The target is the DUF1499 domain-containing protein from Aurantimonas.

Target sequence: MWTERQSMAHLLEALWIRLGGPADQGPVDLATLTRRSVPNDSVAASPGATAARVDVALPVFALPPQALLARLDVALAEDGDVVRVDHGQTPNYRRYVARSAVLRFPDTIDVDAFGAPDGTLMRIYARSLLGRADLGANARRLSRWAELLANAAR

Starting minibinder sequence: MTRKEAFDAFRALLKEAKRRRRAGLPPLDDDDFGPGSLFAKLVRALRELRKHMTPDEIEAFFDELDEETR

A model of the two together, with the target as the first chain:
């Protein structure tokens, strides 16, 4: 039994899959990441963590990589619009599908964390499934995730 | 809008999106989500279909269109 809002969300998700394929676009290698030629992706990263252009700065974190990733996952668990989609087979790596609240437009988000001399570095890459432009949506999402991480890593 | 009109409008928009994909273009590439975009038109057309069909009927219709536009 479905509310009208739930029914429309389900139909939109089904439509987007038929037009663009699976919402989970699969993994990217964050160590060698290159940005897309169209403006529908965004990067958040700790200083020195990536050669790619960074839109959202992350600090160097005090928590070890696995603990930091677990804190992020806990913080995201209450967001009904974000689902973890990797199978946990790659250490210190997670992947999520995020969907917009109303139109259910899918984005894929890769996250990793790794040790450095002064703490833990993190990289986050978000990219849209559909459309050439995201109108800043991925950068805004990564700014919100950066705030969640700042709170969760205290 | 009648059931037939809603059905035909959605079919035409979906066919255009699939044509773009087969041509190597993003299927919803109108550069934004303004009211003239294919994205916005598809959402509006889906809302119109919902006035005439249950969610289950619309999913069955999606499957039928997949065969038609393969």
């Amino acid at each position: 039994m479905w509310t009208e809002r739930q029914s429309m969300a389900h139909l939109l998700e089904a439509l987007w899959i038929r037009l663009g394929g699976p919402a989970d676009q699969g993994p990217v290698d964050l160590a060698t990441l290159t940005r897309r030629s169209v403006p529908n992706d965004s990067v958040a990263a700790s200083p020195g963590a990536t050669a790619a252009r960074v839109d959202v700065a992350l600090p160097v974190f005090a928590l070890p990589p696995q603990a930091l990733l677990a804190r992020l996952d806990v913080a995201l668990a209450e967001d009904g619009d974000v689902v973890r989609v990797d199978h946990g087979q790659t250490p210190n790596y997670r992947r999520y599908v995020a969907r917009s609240a109303v139109l259910r437009f899918p984005d894929t988000i890769d996250v990793d964390a790794f040790g450095a001399p002064d703490g833990t570095l993190m990289r986050i890459y978000a990219r849209s499934l559909l459309g050439r432009a995201d109108l800043g949506a991925n950068a805004r999402r990564l700014s919100r995730w950066a705030e969640l991480l700042a709170n969760a890593a205290r | 809008m009648t059931r037939k009109e809603a059905f035909d409008a959605f079919r035409a928009l979906l066919k255009e999106a699939k044509r773009r994909r087969r041509a190597g273009l993003p299927p919803l590439d109108d550069d934004d989500f303004g009211p003239g975009s294919l994205f916005a038109k598809l959402v509006r057309a889906l809302r119109e279909l919902r006035k005439h069909m249950t969610p289950d009927e619309i999913e069955a219709f999606f499957d039928e269109l997949d065969e038609e536009t393969r």

All the structures and binding outcomes described here are computed predictions, and none was measured in an assay.

## Round 1: L14Y

In helix 1 of the starting binder, L14 rested against target L19. Changing it to tyrosine greatly increased predicted affinity, and this variant became the running best. Y14 reached both L15 and L19 on the target, while binder K18 gained a contact with L19 and a hydrogen bond to the backbone of target R18. The broad ring probably covered the two leucines more fully than the smaller side chain could.

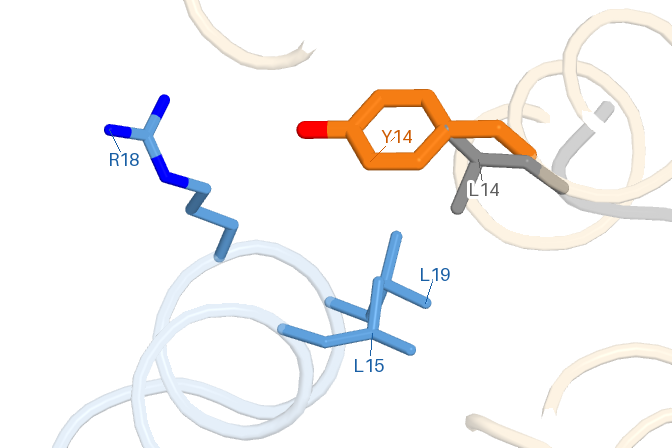
L14Y, with the old side chain in gray, the new one in orange, and target L15, R18 and L19 in blue. Throughout, dashed lines are the polar contacts of just the one model drawn; only those that persist from model to model count as bonds in the text.

## Round 2: P55V

P55V replaced a proline in the binder's helix 3 that touched target L11. Predicted affinity stayed about the same, so the change was not kept. Valine held on to L11 and also reached target S7, apparently too small an addition to matter.

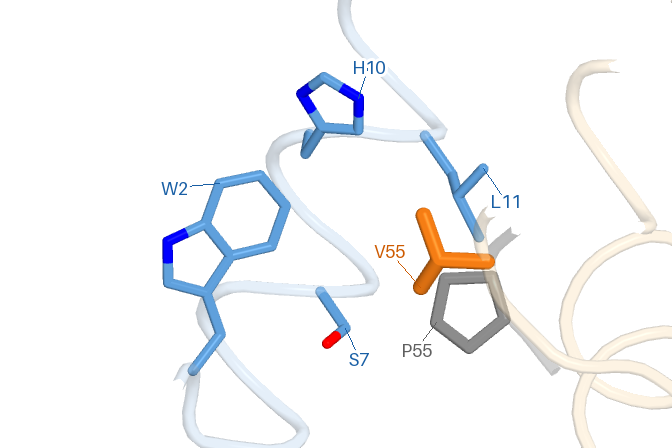
P55V beside target W2, S7, H10 and L11.

## Round 3: Y14L, K18W and F39Y

In helix 1, Y14L removed the ring covering target L15 and L19, and K18W replaced the lysine that met L19 and the backbone of target R18. In helix 2, F39Y added a hydroxyl to a ring lying against target W16 and F105.

Predicted affinity decreased sharply, and the running best stood. Binder L14 only grazed the two leucines, and W18 touched L19 without the hydrogen bond. Binder Y39 added contacts with target L130 and G131, including a hydrogen bond to the G131 backbone. Undoing the first round's change could explain much of the loss, although the three effects were not separated.

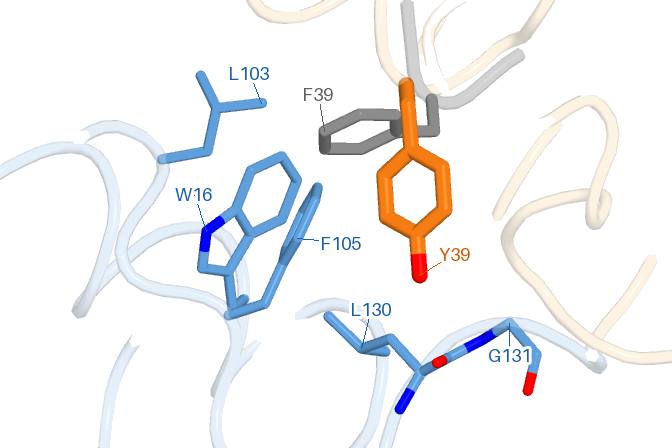
F39Y among target W16, L103, F105, L130 and G131.

## Round 4: E59M

Binder E59, in helix 3, leaned on target H10 and formed a hydrogen bond with it. Methionine here left predicted affinity essentially unchanged, and the glutamate stayed. M59 touched target L11 and A14 instead, perhaps trading a polar interaction for nonpolar contacts of similar worth.

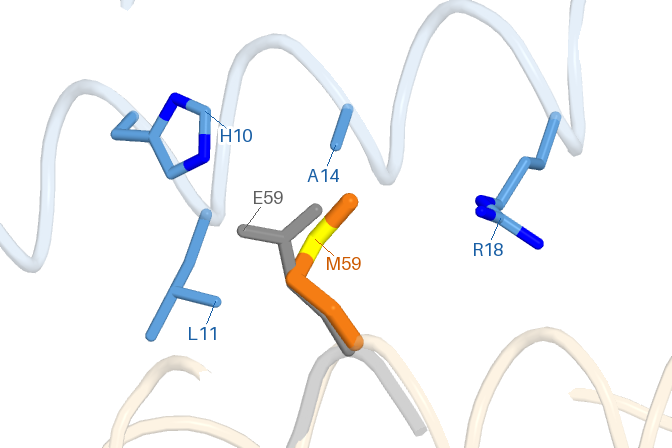
E59M with target H10, L11, A14 and R18.

## Round 5: D32Y

D32Y altered a residue in the loop between the binder's first two helices, where the aspartate had no lasting contact with the target. There was no appreciable change in predicted affinity, and the running best remained. Y32 did reach target F105 and L135, while binder E59 lost some contact with target H10. The contacts alone do not explain why the added ring brought no benefit.

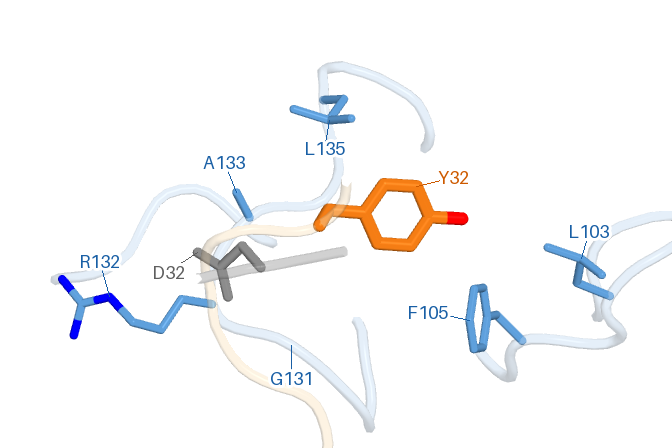
D32Y near target L103, F105, G131, R132, A133 and L135.

## Round 6: L28F, I58Y and E59D

L28F enlarged a binder loop residue nestled among target W16, L19 and L130. In helix 3, I58Y replaced a side chain touching target L11, and E59D shortened the partner of target H10.

Together they decreased predicted affinity and were dropped. Binder F28 added target F105 and backbone hydrogen bonds with L130 and R132, and Y58 formed a hydrogen bond to the L11 backbone. However, binder D59 let go of H10, L46 lost target L11, and R50 lost its salt bridge to target E4. The two bulkier side chains may have made their new contacts at the expense of helix 2's fit.

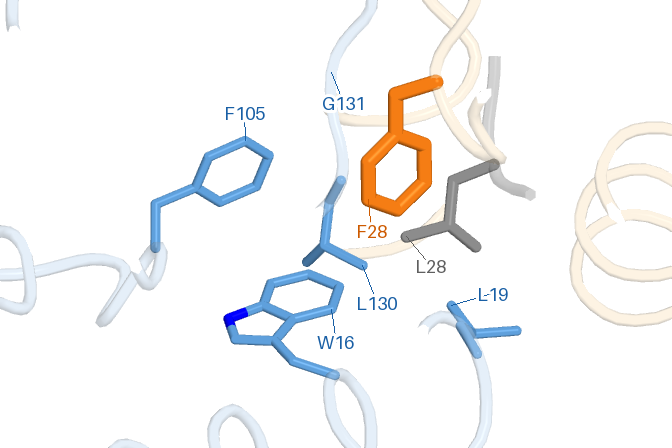
L28F among target W16, L19, F105, L130 and G131.

## Round 7: K18Y

Back in helix 1, binder K18 touched target L19 and donated a hydrogen bond to the backbone of target R18. With K18Y, predicted affinity held steady, so lysine was retained. Tyrosine reproduced both interactions, suggesting that the positive charge itself mattered little.

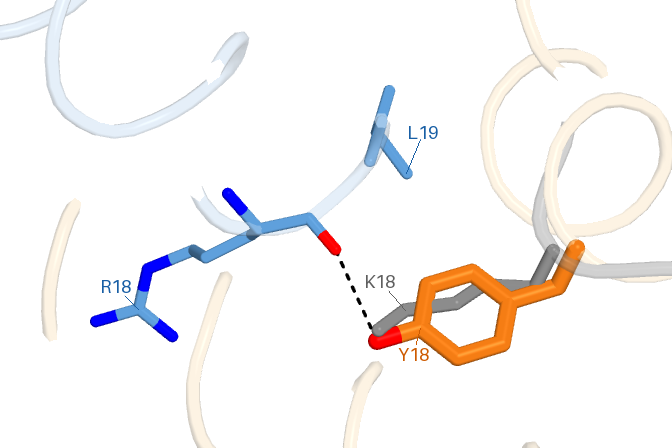
K18Y beside target R18 and L19.

## Round 8: Y14L, L42A and I58E

This round changed one residue in each binder helix. Y14L took away the ring over target L15 and L19, L42A trimmed another neighbor of L19, and I58E put a charge where isoleucine had met target L11.

The result was a large decrease in predicted affinity, and none of the changes was kept. The binder shifted on the target. Its L14 now touched target R18 and L19, neither A42 nor E58 held a consistent contact, and K18 lost both of its interactions. Stripping nonpolar cover from several target leucines at once was the likely cause, with each change's share unknown.

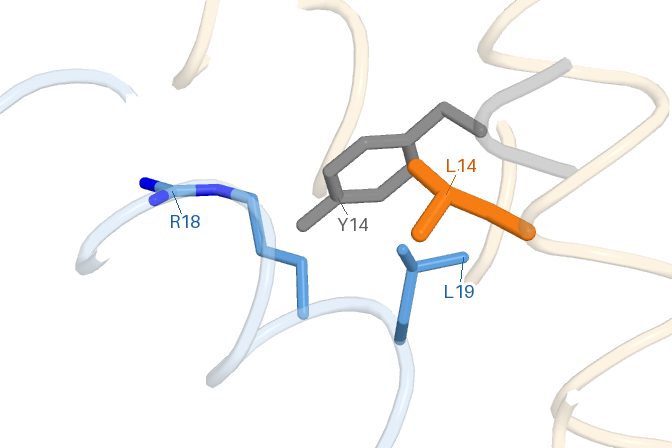
Y14L with target R18 and L19, the old binder superimposed on the new pose.

## Round 9: L46I

Binder L46, in helix 2, sat among target M8, L11 and L12. Swapping it for isoleucine decreased predicted affinity, so leucine stayed. I46 kept M8 and reached target L15, but lost L11 and L12. Isoleucine is the same size as leucine but branches closer to the backbone, so this site seemed to depend on shape as well as hydrophobicity.

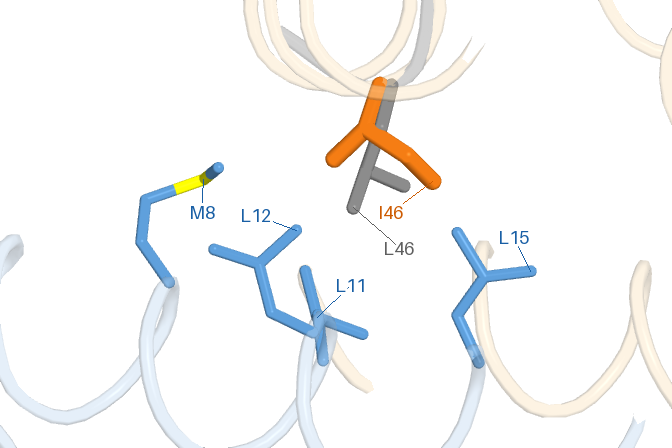
L46I among target M8, L11, L12 and L15.

## Round 10: F33D

F33D put an aspartate in the binder loop where phenylalanine had lain against target F105 and G131. Predicted affinity decreased, leaving the running best in place. D33 made only a glancing contact with target L135. A short, charged side chain was probably a poor substitute for a ring beside this nonpolar surface.

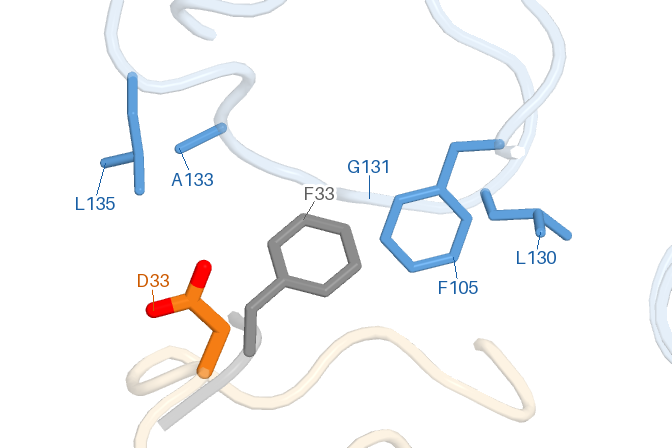
F33D near target F105, L130, G131, A133 and L135.

## Round 11: A17S, D31L and F39S

A17S added a hydroxyl to a helix 1 residue touching target L19. D31L replaced a loop aspartate that had no stable partner in the running best, and F39S removed the helix 2 ring that met target W16 and F105.

Predicted affinity increased, and all three changes entered the running best. Binder S17 still touched L19, while S39 only brushed F105. Binder L31 settled against target F105 and G131, and the loop gained backbone hydrogen bonds from its L28, D29 and L31 to target L130, R132 and A133, respectively. The new leucine, perhaps helped by space freed at position 39, may have let the two loops lie closer together, but no change was tested alone.

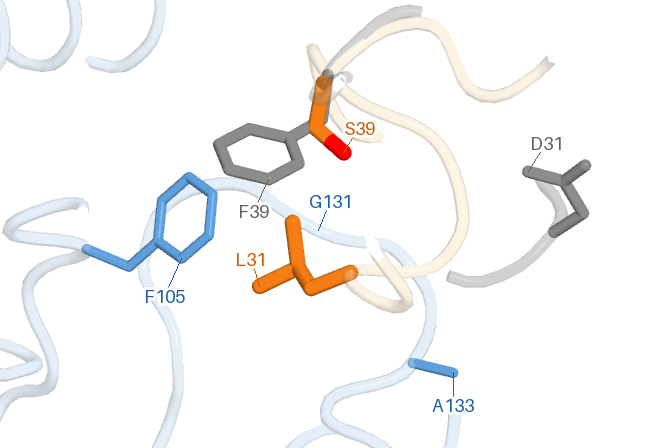
D31L and F39S with target F105, G131 and A133, the old binder superimposed on the new pose.

## Round 12: P55V

P55V was tried on the updated running best, whose helix 3 proline still touched target L11. Predicted affinity hardly moved, and the proline remained. As in round 2, valine added target S7 to no evident advantage.

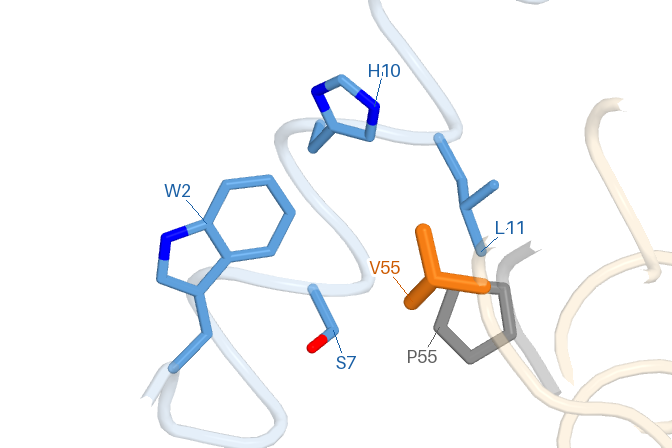
P55V with target W2, S7, H10 and L11.

## Round 13: F7Q, D32L and P55V

F7Q changed a helix 1 residue that made no regular contact with the target. D32L replaced a loop aspartate that by now touched target L135, and P55V again replaced the proline next to target L11.

This combination increased predicted affinity and became the running best. Binder Q7 stayed off the interface, V55 met target S7 and L11, and L32 lay against target F105, L130 and G131. Nearby, binder D30 gained backbone hydrogen bonds with target R132 and A133, though binder R21 lost its hold on target G20. Since P55V alone had been neutral, D32L is a plausible contributor, but its effect cannot be separated from that of F7Q. Tyrosine at position 32 had not helped, so any benefit may depend on leucine's shape or on the remodelled loop.

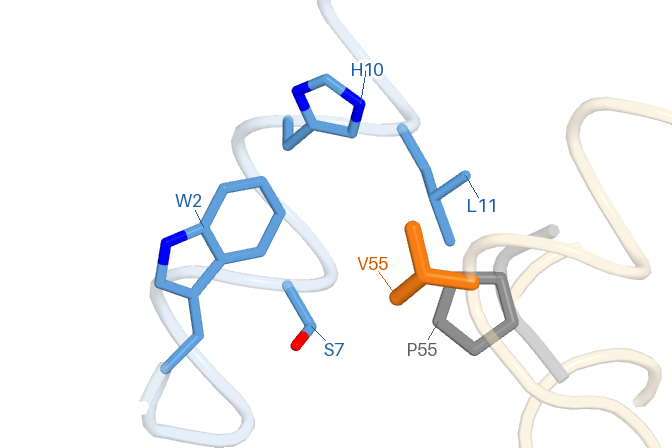
P55V alongside target W2, S7, H10 and L11.

## Round 14: E59D

E59D shortened the helix 3 glutamate that formed a hydrogen bond with target H10. Predicted affinity was about level, and the change was set aside. Aspartate made the same bond, while binder R47 lost contact with target M8. Together with the methionine result, this suggested a tolerant position, and hinted that E59D had not been the main problem in round 6.

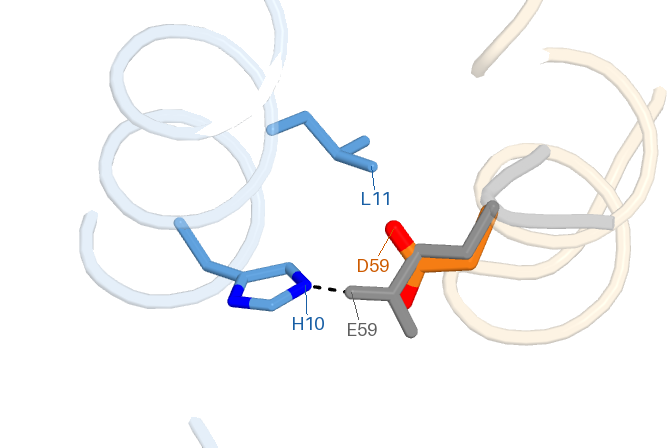
E59D beside target H10 and L11.

## Round 15: S17V, F62Q and D63Y

S17V changed a helix 1 neighbor of target L19. In helix 3, F62Q replaced a ring spanning target L15 and R18, and D63Y replaced an aspartate that formed a salt bridge with R18.

A steep decrease in predicted affinity followed, and the running best was unchanged. Binder V17 still touched L19, but K18 and P27 no longer did. Q62 kept only target R18, which Y63 scarcely reached. Losing both the cover over L15 and a charge partner for R18 probably hurt, though the valine may also have disturbed its neighbors.

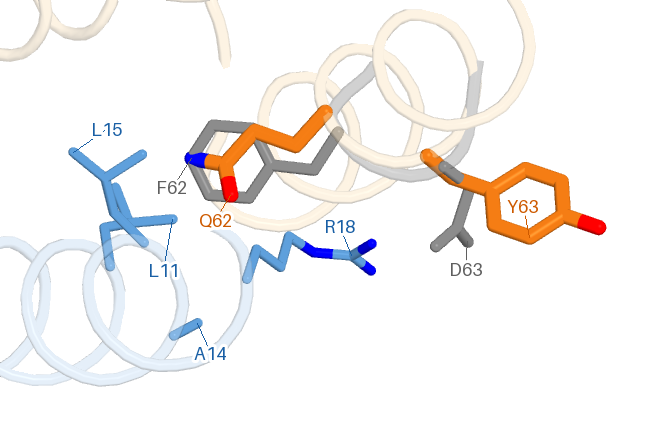
F62Q and D63Y with target L11, A14, L15 and R18.

## Round 16: S37A, R50D and T69D

S37A in the loop and T69D in helix 3 changed binder residues with no persistent target contact. R50D reversed the charge of a helix 2 arginine that lay along target E4, M8 and L11 and formed a salt bridge with E4.

Predicted affinity came out much the same, and the changes were not carried forward. Binder D50 kept M8 but placed its negative charge near E4. That looks unfavorable, so the contacts do not explain the outcome. The salt bridge may have been worth little, or the other changes may have compensated.

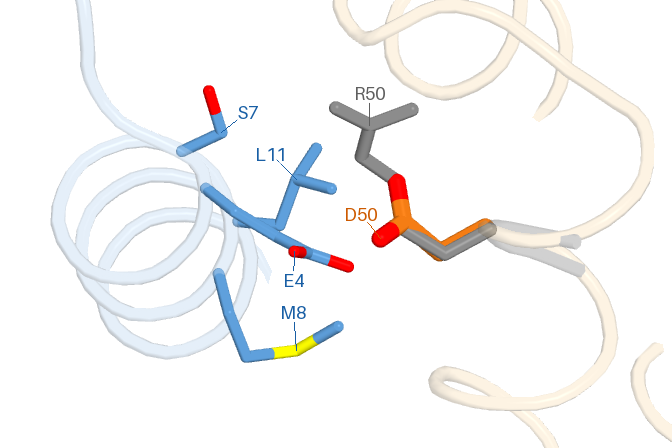
R50D near target E4, S7, M8 and L11.

## Round 17: S17A, V55D and F62W

S17A restored alanine in helix 1 beside target L19. In helix 3, V55D put a charge where valine touched target S7 and L11, and F62W enlarged the ring over target L15 and R18.

Predicted affinity decreased, and the variant was dropped. Binder A17 kept L19, D55 formed a hydrogen bond with S7, and W62 extended to target L11 and A14. Meanwhile, binder D30 lost its backbone hydrogen bonds with target R132 and A133. A charge against L11, or a larger ring nudging the binder out of place, could have outweighed the added contacts.

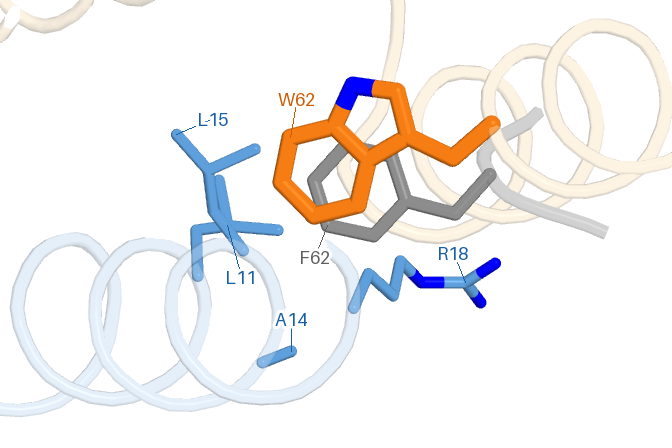
F62W with target L11, A14, L15 and R18.

## The final design

The best design overall came from round 13. It carried F7Q, L14Y, A17S, D31L, D32L, F39S and P55V, and its predicted affinity was far higher than that of the start, with a confidently modelled interface.

Final sequence: MTRKEAQDAFRALYKESKRRRRAGLPPLDDLLFGPGSLSAKLVRALRELRKHMTVDEIEAFFDELDEETR

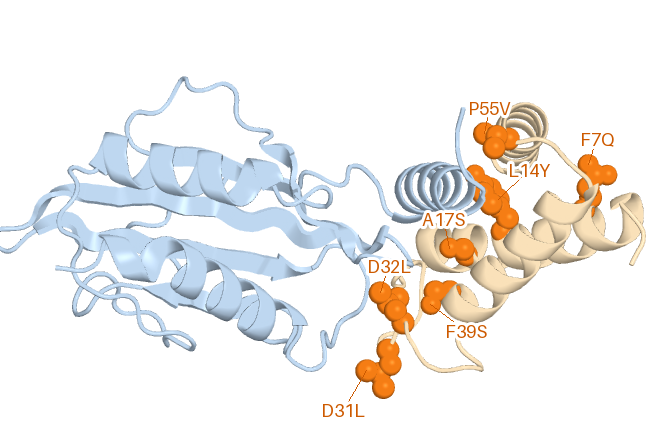
The final complex, with the target in pale blue, the binder in pale orange, and side chains that differ from the start as orange spheres.

## What this target wants from a binder

The predictions favor well-fitted nonpolar cover for the target's helical stripe of M8, L11, L12, L15, W16 and L19. The clearest evidence is for tyrosine at binder position 14, spanning L15 and L19, and leucine at 46, among M8, L11 and L12. Binder L28, V43, I58 and F62 extend that cover, and the acidic D63 and D66 pair with target R18, though none of these was tested alone.

At the second patch, around target F105 and the loop from L130 to L135, the predictions favor a hydrophobic binder loop that also forms backbone hydrogen bonds. Phenylalanine was preferred to aspartate at binder position 33, while leucines at 31 and 32 and a small residue at 39 appeared in favorable combinations. Positions 18, 55 and 59 tolerated the single changes tried.

The predictions argue against shrinking binder Y14, moving the branch point at position 46, or replacing the ring at 33 with a charge. Combinations that put polar side chains at 58 or 62, or larger rings at 28, 58 or 62, also lowered predicted affinity. Added contacts were no guarantee of improvement, so each change is best judged by how the whole binder sits across both patches.